# Side-chain swaps in a nanobody against an RNase III domain-containing protein

The target is an RNase III domain-containing protein from Cyanophyceae, possibly a single domain of a longer chain. The site is a largely helical surface with adjoining loops, where hydrophobic side chains lie among charged ones. The binder is a 126-residue nanobody. All structures and outcomes here are computed predictions, not experimental measurements.

Target sequence: MTLEEHLGYFFFDKQLLRQALTTPAYALEQQQQGQTCADQQSYALLGAALFTTVLSELLIRMGYDTQESITEARKPLETEATLAKIAEDIGVSYVMKLDTTAKQNRDPNSALLAATLTALVGAIYFDGGFRETREVIRRLYRAAFPEDL

Starting nanobody: DVQLVESGGGLVQAGGSLRLSCAASGFTFSRYLMYWGRQAPGKGREWVSGILPGFDATAYASSVKGRFTISRDNAKNTLYLQMNNLKPEDTALYYCVKASGRKDGSPDPFDNLKYWGQGTQVTVSS

Co-folded model of the target and the binder:
Amino acid sequence: MTLEEHLGYFFFDKQLLRQALTTPAYALEQQQQGQTCADQQSYALLGAALFTTVLSELLIRMGYDTQESITEARKPLETEATLAKIAEDIGVSYVMKLDTTAKQNRDPNSALLAATLTALVGAIYFDGGFRETREVIRRLYRAAFPEDL
Amino acid sequence: DVQLVESGGGLVQAGGSLRLSCAASGFTFSRYLMYWGRQAPGKGREWVSGILPGFDATAYASSVKGRFTISRDNAKNTLYLQMNNLKPEDTALYYCVKASGRKDGSPDPFDNLKYWGQGTQVTVSS
Repeated sequence: MTLEEHLGYFFFDKQLLRQALTTPAYALEQQQQGQTCADQQSYALLGAALFTTVLSELLIRMGYDTQESITEARKPLETEATLAKIAEDIGVSYVMKLDTTAKQNRDPNSALLAATLTALVGAIYFDGGFRETREVIRRLYRAAFPEDL
Repeated sequence: DVQLVESGGGLVQAGGSLRLSCAASGFTFSRYLMYWGRQAPGKGREWVSGILPGFDATAYASSVKGRFTISRDNAKNTLYLQMNNLKPEDTALYYCVKASGRKDGSPDPFDNLKYWGQGTQVTVSS
């Protein structure tokens, strides 16, 4: 399955997808070779906020009803380890644009996997809007949330 | 019918330990958010700890973090709460909850269909 098939979202502007997959180190290498190359970082910042928003909504709909219970239940869902595991499961590591050193290792670290997934979510928001982004996040966490939320 | 039966409560000295169990039936246990709540005498209900169906994600109220451990055994349809270093403040009726999601058509996220057990008493003497 392709990454877009795993996400359940197909980009209208494939340049947004390519930028979400472009690690900072890869972009730096390209720029040092005289090529214009934007990286994933701004998308990852936006994606982090979108995860927080959507997961909070879903936890409230599940029946958590205090600030403490919602906050504490959301934290393990947003850890680097959790995001990296999701990214690995949907094949992000096979399509990331990695710098020369990381490419030779063939195993990007947890932080880079988590950042790339988060950037993909940010890119989906720019391409498709909030409704599409919410549905992608819900699907990524479908084991935790019933379909009819 | 959904049934939740708590056990394992009792009287324990401060600093002691107890393990609570919640036997579940009448639903597909492995698919649902389960959590423990407690109610001390003369106080409202307090969320204690929750565990999501997937991701092995556990969460704890600040008052119990580091002392309590929630777990689930999907093969036995059983939710657990291991309570260590118990304090008199932990004295309460402890109950497990199956959260079933939002009632059909309701705009109120707190208008959920929840199922509770009858609870098991934990009393911590000083």

Numbering is sequential along each chain and follows no antibody scheme. Each trial modifies the template, meaning the best design so far, and is compared with it.

## Trial 1: A57L+R102N+N112Q

A57L+R102N+N112Q brings a large predicted decline in affinity. In the template, CDR2 Ala57 grazes target Pro76 and Leu77, CDR3 Arg102 sits near the like-charged target Arg61, and CDR3 Asn112 skims target Ile60, Arg61 and Gly63. Removing a charge repulsion might seem helpful, but the variant has no reliable pose, and no single swap can be blamed.

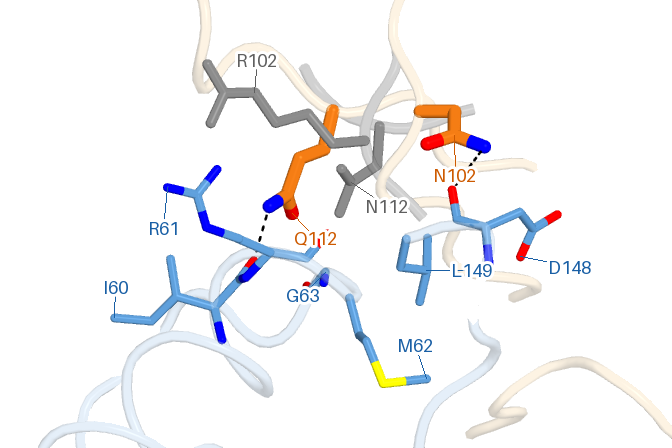
N112Q and R102N near target Ile60, Arg61, Met62 and Gly63, with old side chains gray, new ones orange and target residues blue. Each close-up shows one of several predicted models, with close polar atoms joined by dashes; the discussion ignores those that don't recur across predictions.

## Trial 2: I51Y+P53Y+F55I

I51Y+P53Y+F55I is expected to lower affinity sharply. In the template's CDR2, Ile51 hardly reaches target Tyr64, Pro53 rests on target Ala144, and Phe55 lies against target Thr82, Ile86, Tyr141, Ala143 and Ala144. The variant cannot be placed with confidence. Shrinking a well-packed aromatic while adding two bulky rings nearby plausibly spoils the loop's fit.

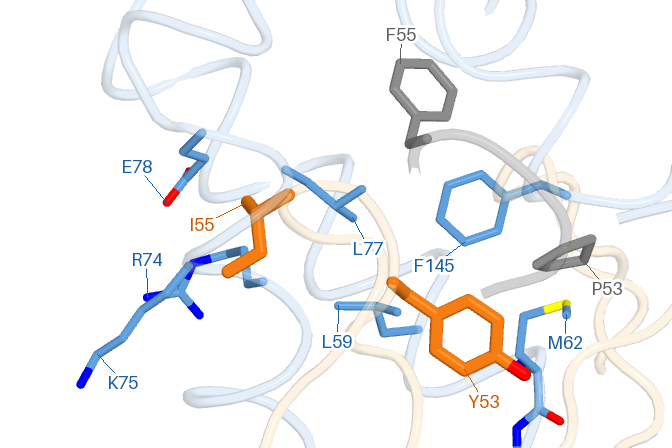
F55I and P53Y, with the variant laid onto the earlier pose, near target Leu59, Met62, Leu77 and Phe145.

## Trial 3: A99L

A99L is predicted to bind on par with the template. CDR3 Ala99 only brushes target Met62, whereas leucine packs against both Met62 and Tyr64. Elsewhere, binder Trp47, Leu52 and Ala59 lose contact with target Tyr64, Ala144 and Ala73, respectively, which may cancel the gain. The starting design remains the template.

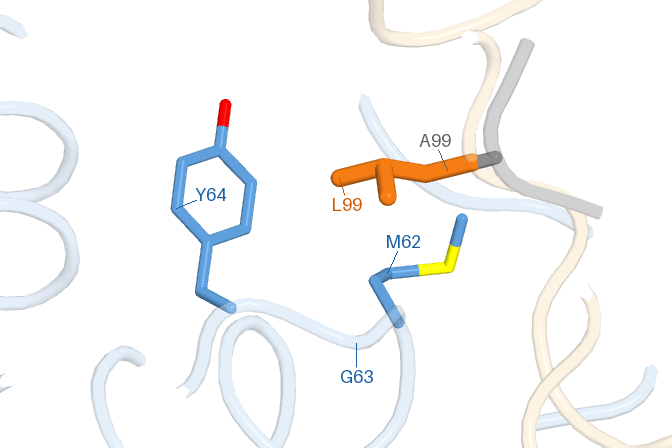
A99L beside target Met62, Gly63 and Tyr64.

## Trial 4: I51F

For I51F, the prediction is a steep drop in affinity. Ile51 of CDR2 makes only glancing contact with target Tyr64, and with phenylalanine no dependable pose emerges. This position usually points into the nanobody core, so an aromatic ring may disturb the base of CDR2, as tyrosine may in trial 2.

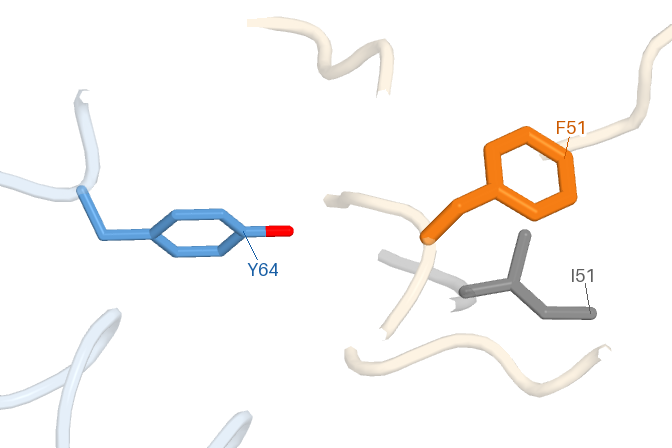
I51F near target Tyr64.

## Trial 5: G54N

G54N is expected to weaken binding greatly. Gly54 of CDR2 just reaches target Ala143, and the asparagine variant yields no trustworthy complex. A polar amide may be poorly accommodated so close to a small nonpolar side chain, though there are no new contacts to confirm this.

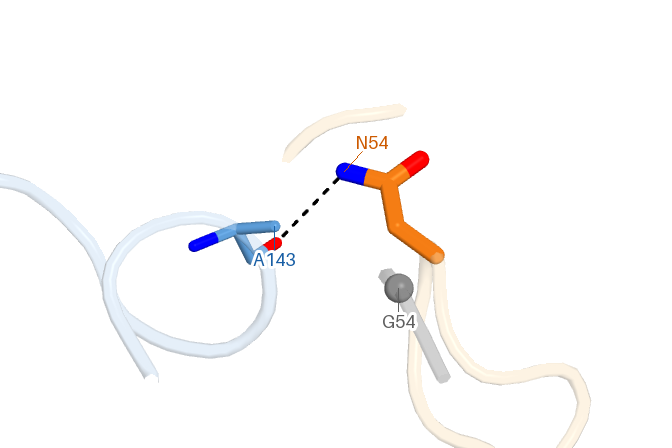
G54N near target Ala143.

## Trial 6: L33P

L33P is predicted to make a far better binder and becomes the template. CDR1 Leu33 packs on target Met62 and Tyr64, while proline keeps only Met62. Binder Tyr35 now meets target Tyr64, Tyr32 meets Pro146, and Ala99 meets Met62, although the three contacts lost in trial 3 disappear here too. The compact, rigid proline probably lets its neighbors settle closer to the target.

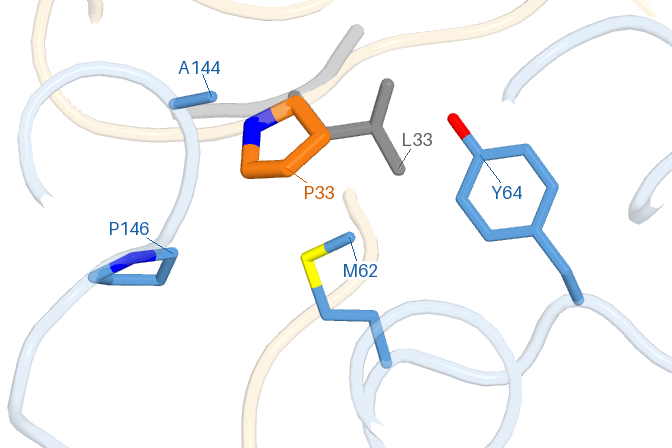
L33P among target Met62, Tyr64, Ala144 and Pro146.

## Trial 7: G101Y

With G101Y, predicted affinity declines from the template. CDR3 Gly101 lightly touches target Arg61 and Leu149, and tyrosine packs against both as well as Met62. The added contacts do not explain the loss. The loop may need glycine's backbone freedom here.

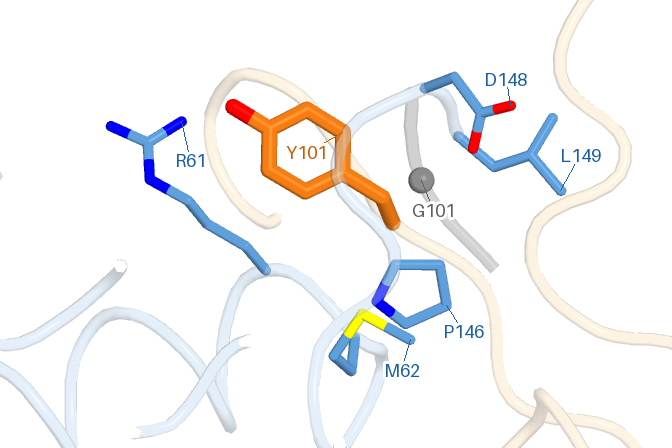
G101Y with target Arg61, Met62, Pro146, Asp148 and Leu149.

## Trial 8: L52F+G54A+A99L

L52F+G54A+A99L is expected to raise affinity, and all three swaps are carried forward. In CDR2, Phe52 keeps leucine's contacts with target Leu59 and Leu77 and adds Ala73, Ala144 and Phe145, while Ala54 turns a faint touch into packing on target Ala143 and Ala144. In CDR3, Leu99 extends from target Met62 to Tyr64.

Binder Trp47 regains target Tyr64 and the Gly101 backbone hydrogen-bonds to target Asp148, while binder Phe55 gives up target Leu77 and Ala143. Fuller packing of this hydrophobic surface probably accounts for the gain. Credit cannot be divided, since A99L is neutral alone only as tested on an earlier template.

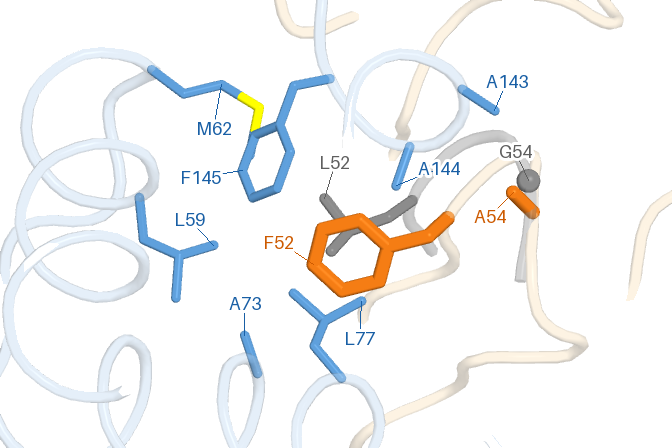
L52F and G54A against target Leu59, Ala73, Leu77, Ala143, Ala144 and Phe145.

## Trial 9: D108E

D108E is predicted to give a poorer binder. Neither aspartate nor glutamate at this CDR3 position holds a steady contact with the target, yet the hydrogen bond from the binder's Gly101 backbone to target Asp148 is lost. The effect is presumably indirect, through loop shape.

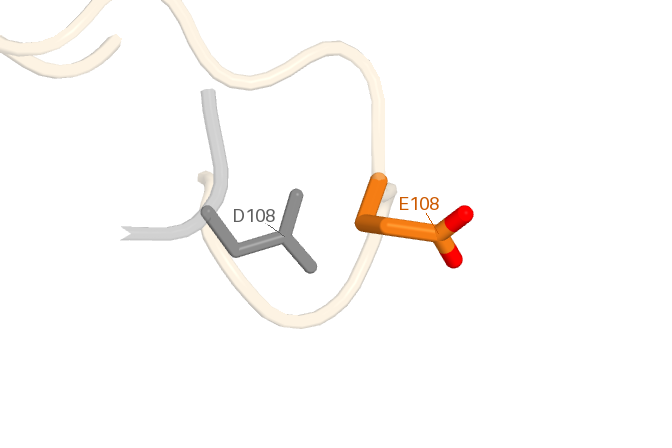
D108E, with the old binder laid onto the new pose and no target residue close enough to be drawn.

## Trial 10: R31Y+S100D+N112L

Modelled affinity falls with R31Y+S100D+N112L. CDR1 position 31 stays marginal with either side chain. In CDR3, Asp100 loses serine's light contacts with target Met62, Pro146 and Asp148, possibly through repulsion by the last. Leu112 packs on target Gly63 but forfeits asparagine's packing on Met62 and its hydrogen bond to the Arg61 backbone. The bond from binder Gly101 to target Asp148 also breaks, and any of these losses could contribute.

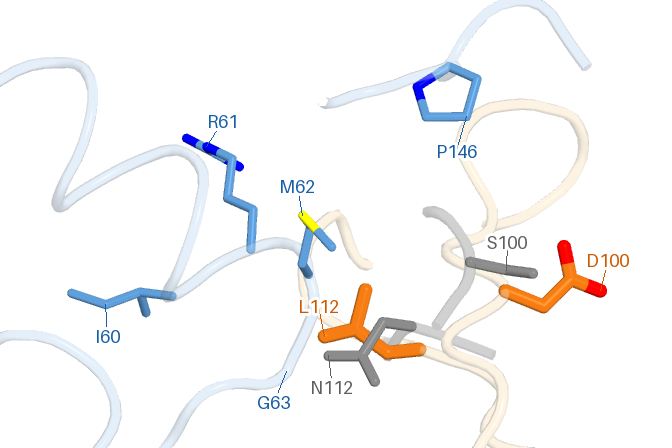
N112L and S100D near target Ile60, Arg61, Met62, Gly63 and Pro146.

## Trial 11: G50L+A54V+K114N

G50L+A54V+K114N is expected to reduce affinity markedly. In CDR2, Leu50 packs on target Tyr64 and Ala73, where glycine only skirts Tyr64, and Val54 reaches the same two target alanines as Ala54. CDR3 Asn114 hydrogen-bonds to the backbone of target Met62, replacing lysine's bond and packing at Gly63. Binder Tyr35 and Trp47 both lose target Tyr64, and Tyr32 loses Pro146. The added bulk may displace these aromatics, but no swap is isolated.

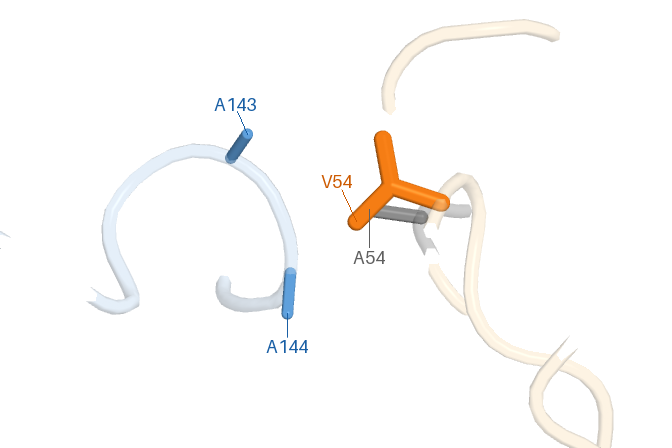
A54V beside target Ala143 and Ala144.

## Trial 12: F110G

F110G is predicted to bind better and becomes the template. CDR3 Phe110 packs on target Arg61, whereas glycine makes no lasting contact. The binder's Arg102 backbone now hydrogen-bonds to target Arg61, and Lys103 gains a backbone bond to target Arg134 and packing on Arg138, at the cost of Gly101's bond to Asp148. Removing the ring apparently frees CDR3 to lie along these arginines.

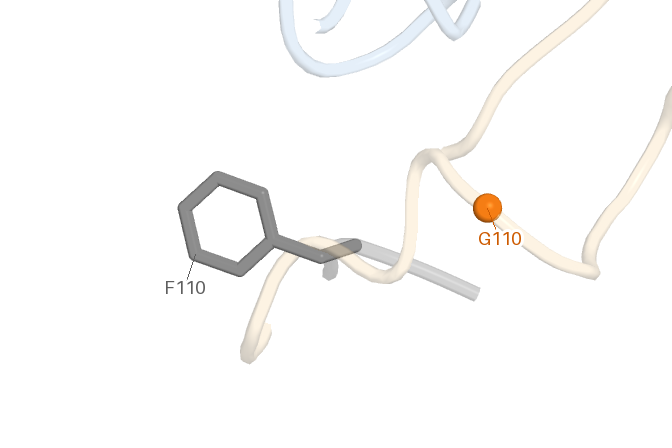
F110G, with the old binder laid onto the new pose and no target residue near enough to be shown.

## Trial 13: P33L

P33L causes a large decline in computed affinity. Restoring leucine to CDR1 keeps target Met62 but trades Pro146 for Tyr64. Binder Phe52 loses target Ala144, Ala59 shifts from target Ala73 to Pro76, and the CDR3 contacts rearrange. Together with trial 6, this supports proline at position 33 in two different backgrounds.

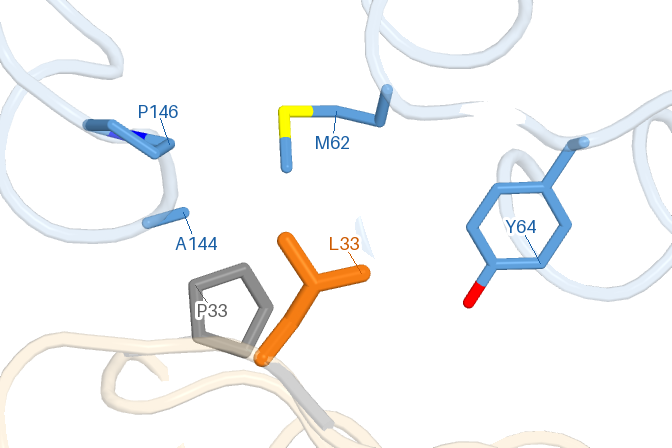
P33L among target Met62, Tyr64, Ala144 and Pro146.

## Trial 14: K103Q

K103Q is expected to lower affinity. CDR3 Lys103 forms a salt bridge with target Glu135 and packs on Leu149 and Arg138, despite the latter's like charge. Glutamine keeps the backbone bond to target Arg134, packs on Leu58 and Arg138, and hydrogen-bonds to Arg138 and the backbones of Phe145 and Pro146. However, the salt bridge disappears, as does the bond from binder Arg102 to target Arg61. The charge pair seems to be worth more than the new neutral bonds.

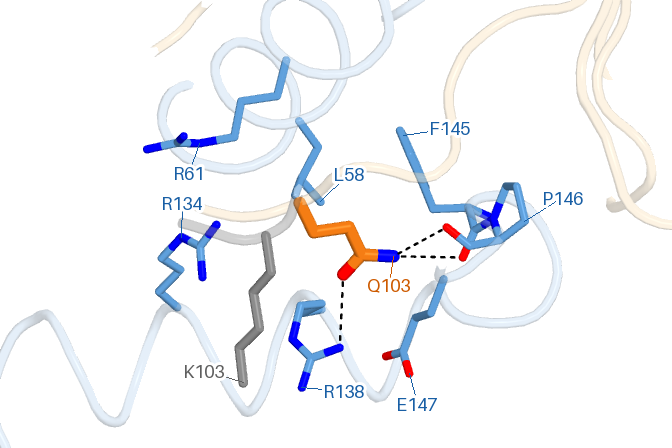
K103Q with target Leu58, Arg134, Arg138, Phe145 and Pro146.

## Trial 15: S100V+G101Y+K114L

S100V+G101Y+K114L is predicted to yield a weaker binder. Two lightly touching CDR3 positions gain packing: Val100 on target Asp148, and Tyr101 on target Leu58, Arg61, Met62, Phe145 and Glu147. Leu114 cannot make lysine's hydrogen bond to the backbone of target Gly63, and binder Phe52, Ala59 and Arg102 each lose a contact. The result agrees with trial 7, although the tyrosine's share is unknown.

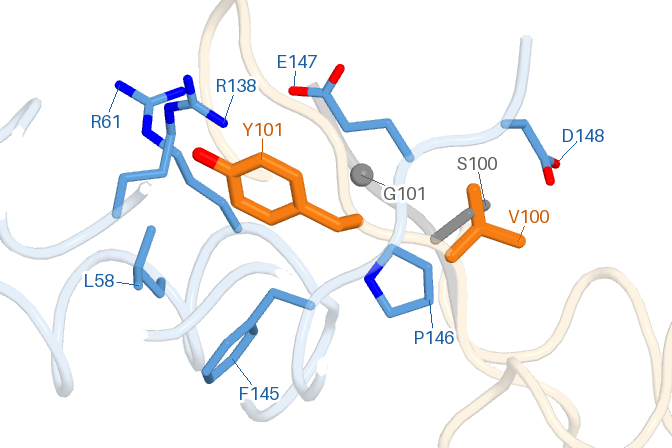
G101Y and S100V near target Leu58, Arg61, Phe145, Glu147 and Asp148.

## Trial 16: Y35L

Predicted affinity decreases with Y35L. Leucine at this CDR1 position still packs on target Tyr64, but binder Trp47 loses that residue, Pro33 loses target Pro146, and Ala59 loses target Ala73. Smaller gains of contact elsewhere evidently do not compensate. The tyrosine ring may hold target Tyr64 in a way that also suits the surrounding residues.

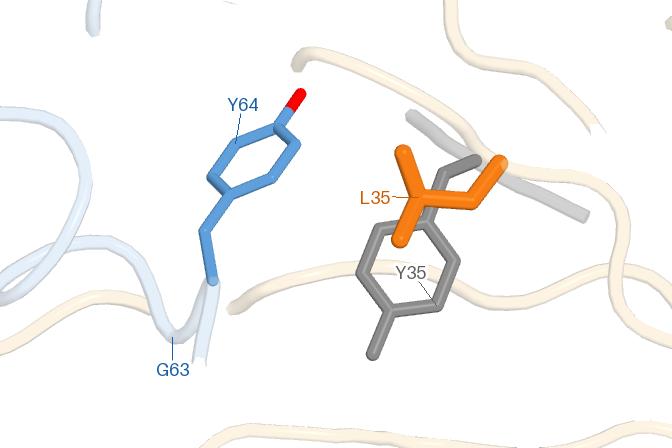
Y35L beside target Gly63 and Tyr64.

## Trial 17: Y35R

Y35R is expected to lower affinity severely. Where binder Tyr35 packs on target Tyr64, arginine merely grazes Gly63 and Tyr64. Leucine preserves the packing and costs less, which suggests that this spot needs a hydrophobic face, preferably aromatic, and tolerates a flexible, charged side chain poorly.

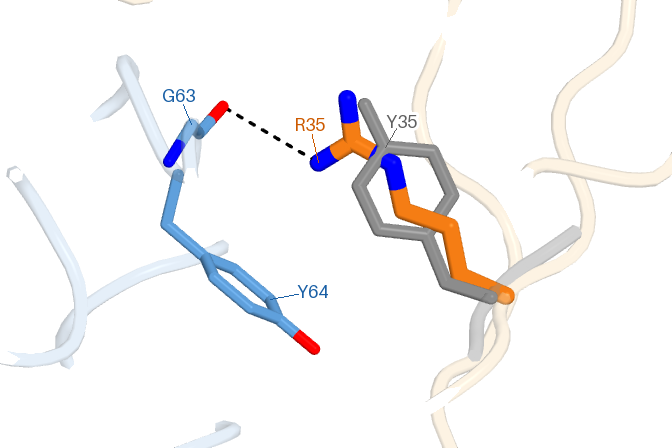
Y35R beside target Gly63 and Tyr64.

## What the target favors

The best design is that of trial 12. It carries L33P+L52F+G54A+A99L+F110G, has a confidently modelled interface, and is predicted to bind far better than the starting nanobody.

Final sequence: DVQLVESGGGLVQAGGSLRLSCAASGFTFSRYPMYWGRQAPGKGREWVSGIFPAFDATAYASSVKGRFTISRDNAKNTLYLQMNNLKPEDTALYYCVKLSGRKDGSPDPGDNLKYWGQGTQVTVSS

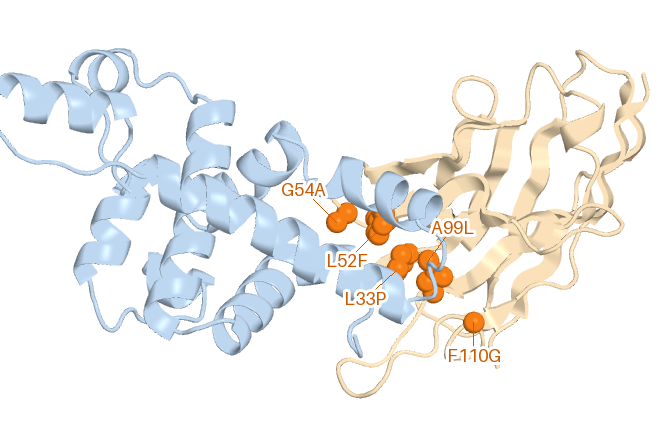
The whole final complex, with the target pale blue, the binder pale orange and side chains that differ from the start as orange spheres.

The predictions favor two hydrophobic clusters. Around target Met62, Tyr64 and Pro146, the binder does best with a compact proline at 33 and an aromatic at 35, supported by Tyr32, Trp47 and Leu99. Across target Leu59, Leu77, Ile86 and the stretch from Tyr141 to Phe145, the best design uses aromatics at 52 and 55, with small Pro53 and Ala54 between them.

Polar contacts border these clusters. Binder position 103 favors a positive charge facing target Glu135, and glycine at 110 appears to let the CDR3 backbone bond to target Arg61 and Arg134. The best model also pairs binder Asp104 with target Arg134, Lys65 with Glu72, and Lys114 with the Gly63 backbone, though none of these is tested alone.

The predictions disfavor aromatics at binder positions 51 and 101, leucine at 33, leucine or especially arginine at 35, asparagine at 54, and even the conservative glutamate at 108. Added contacts often fail to help when they come at the expense of existing packing, a salt bridge or, apparently, the shape of CDR3.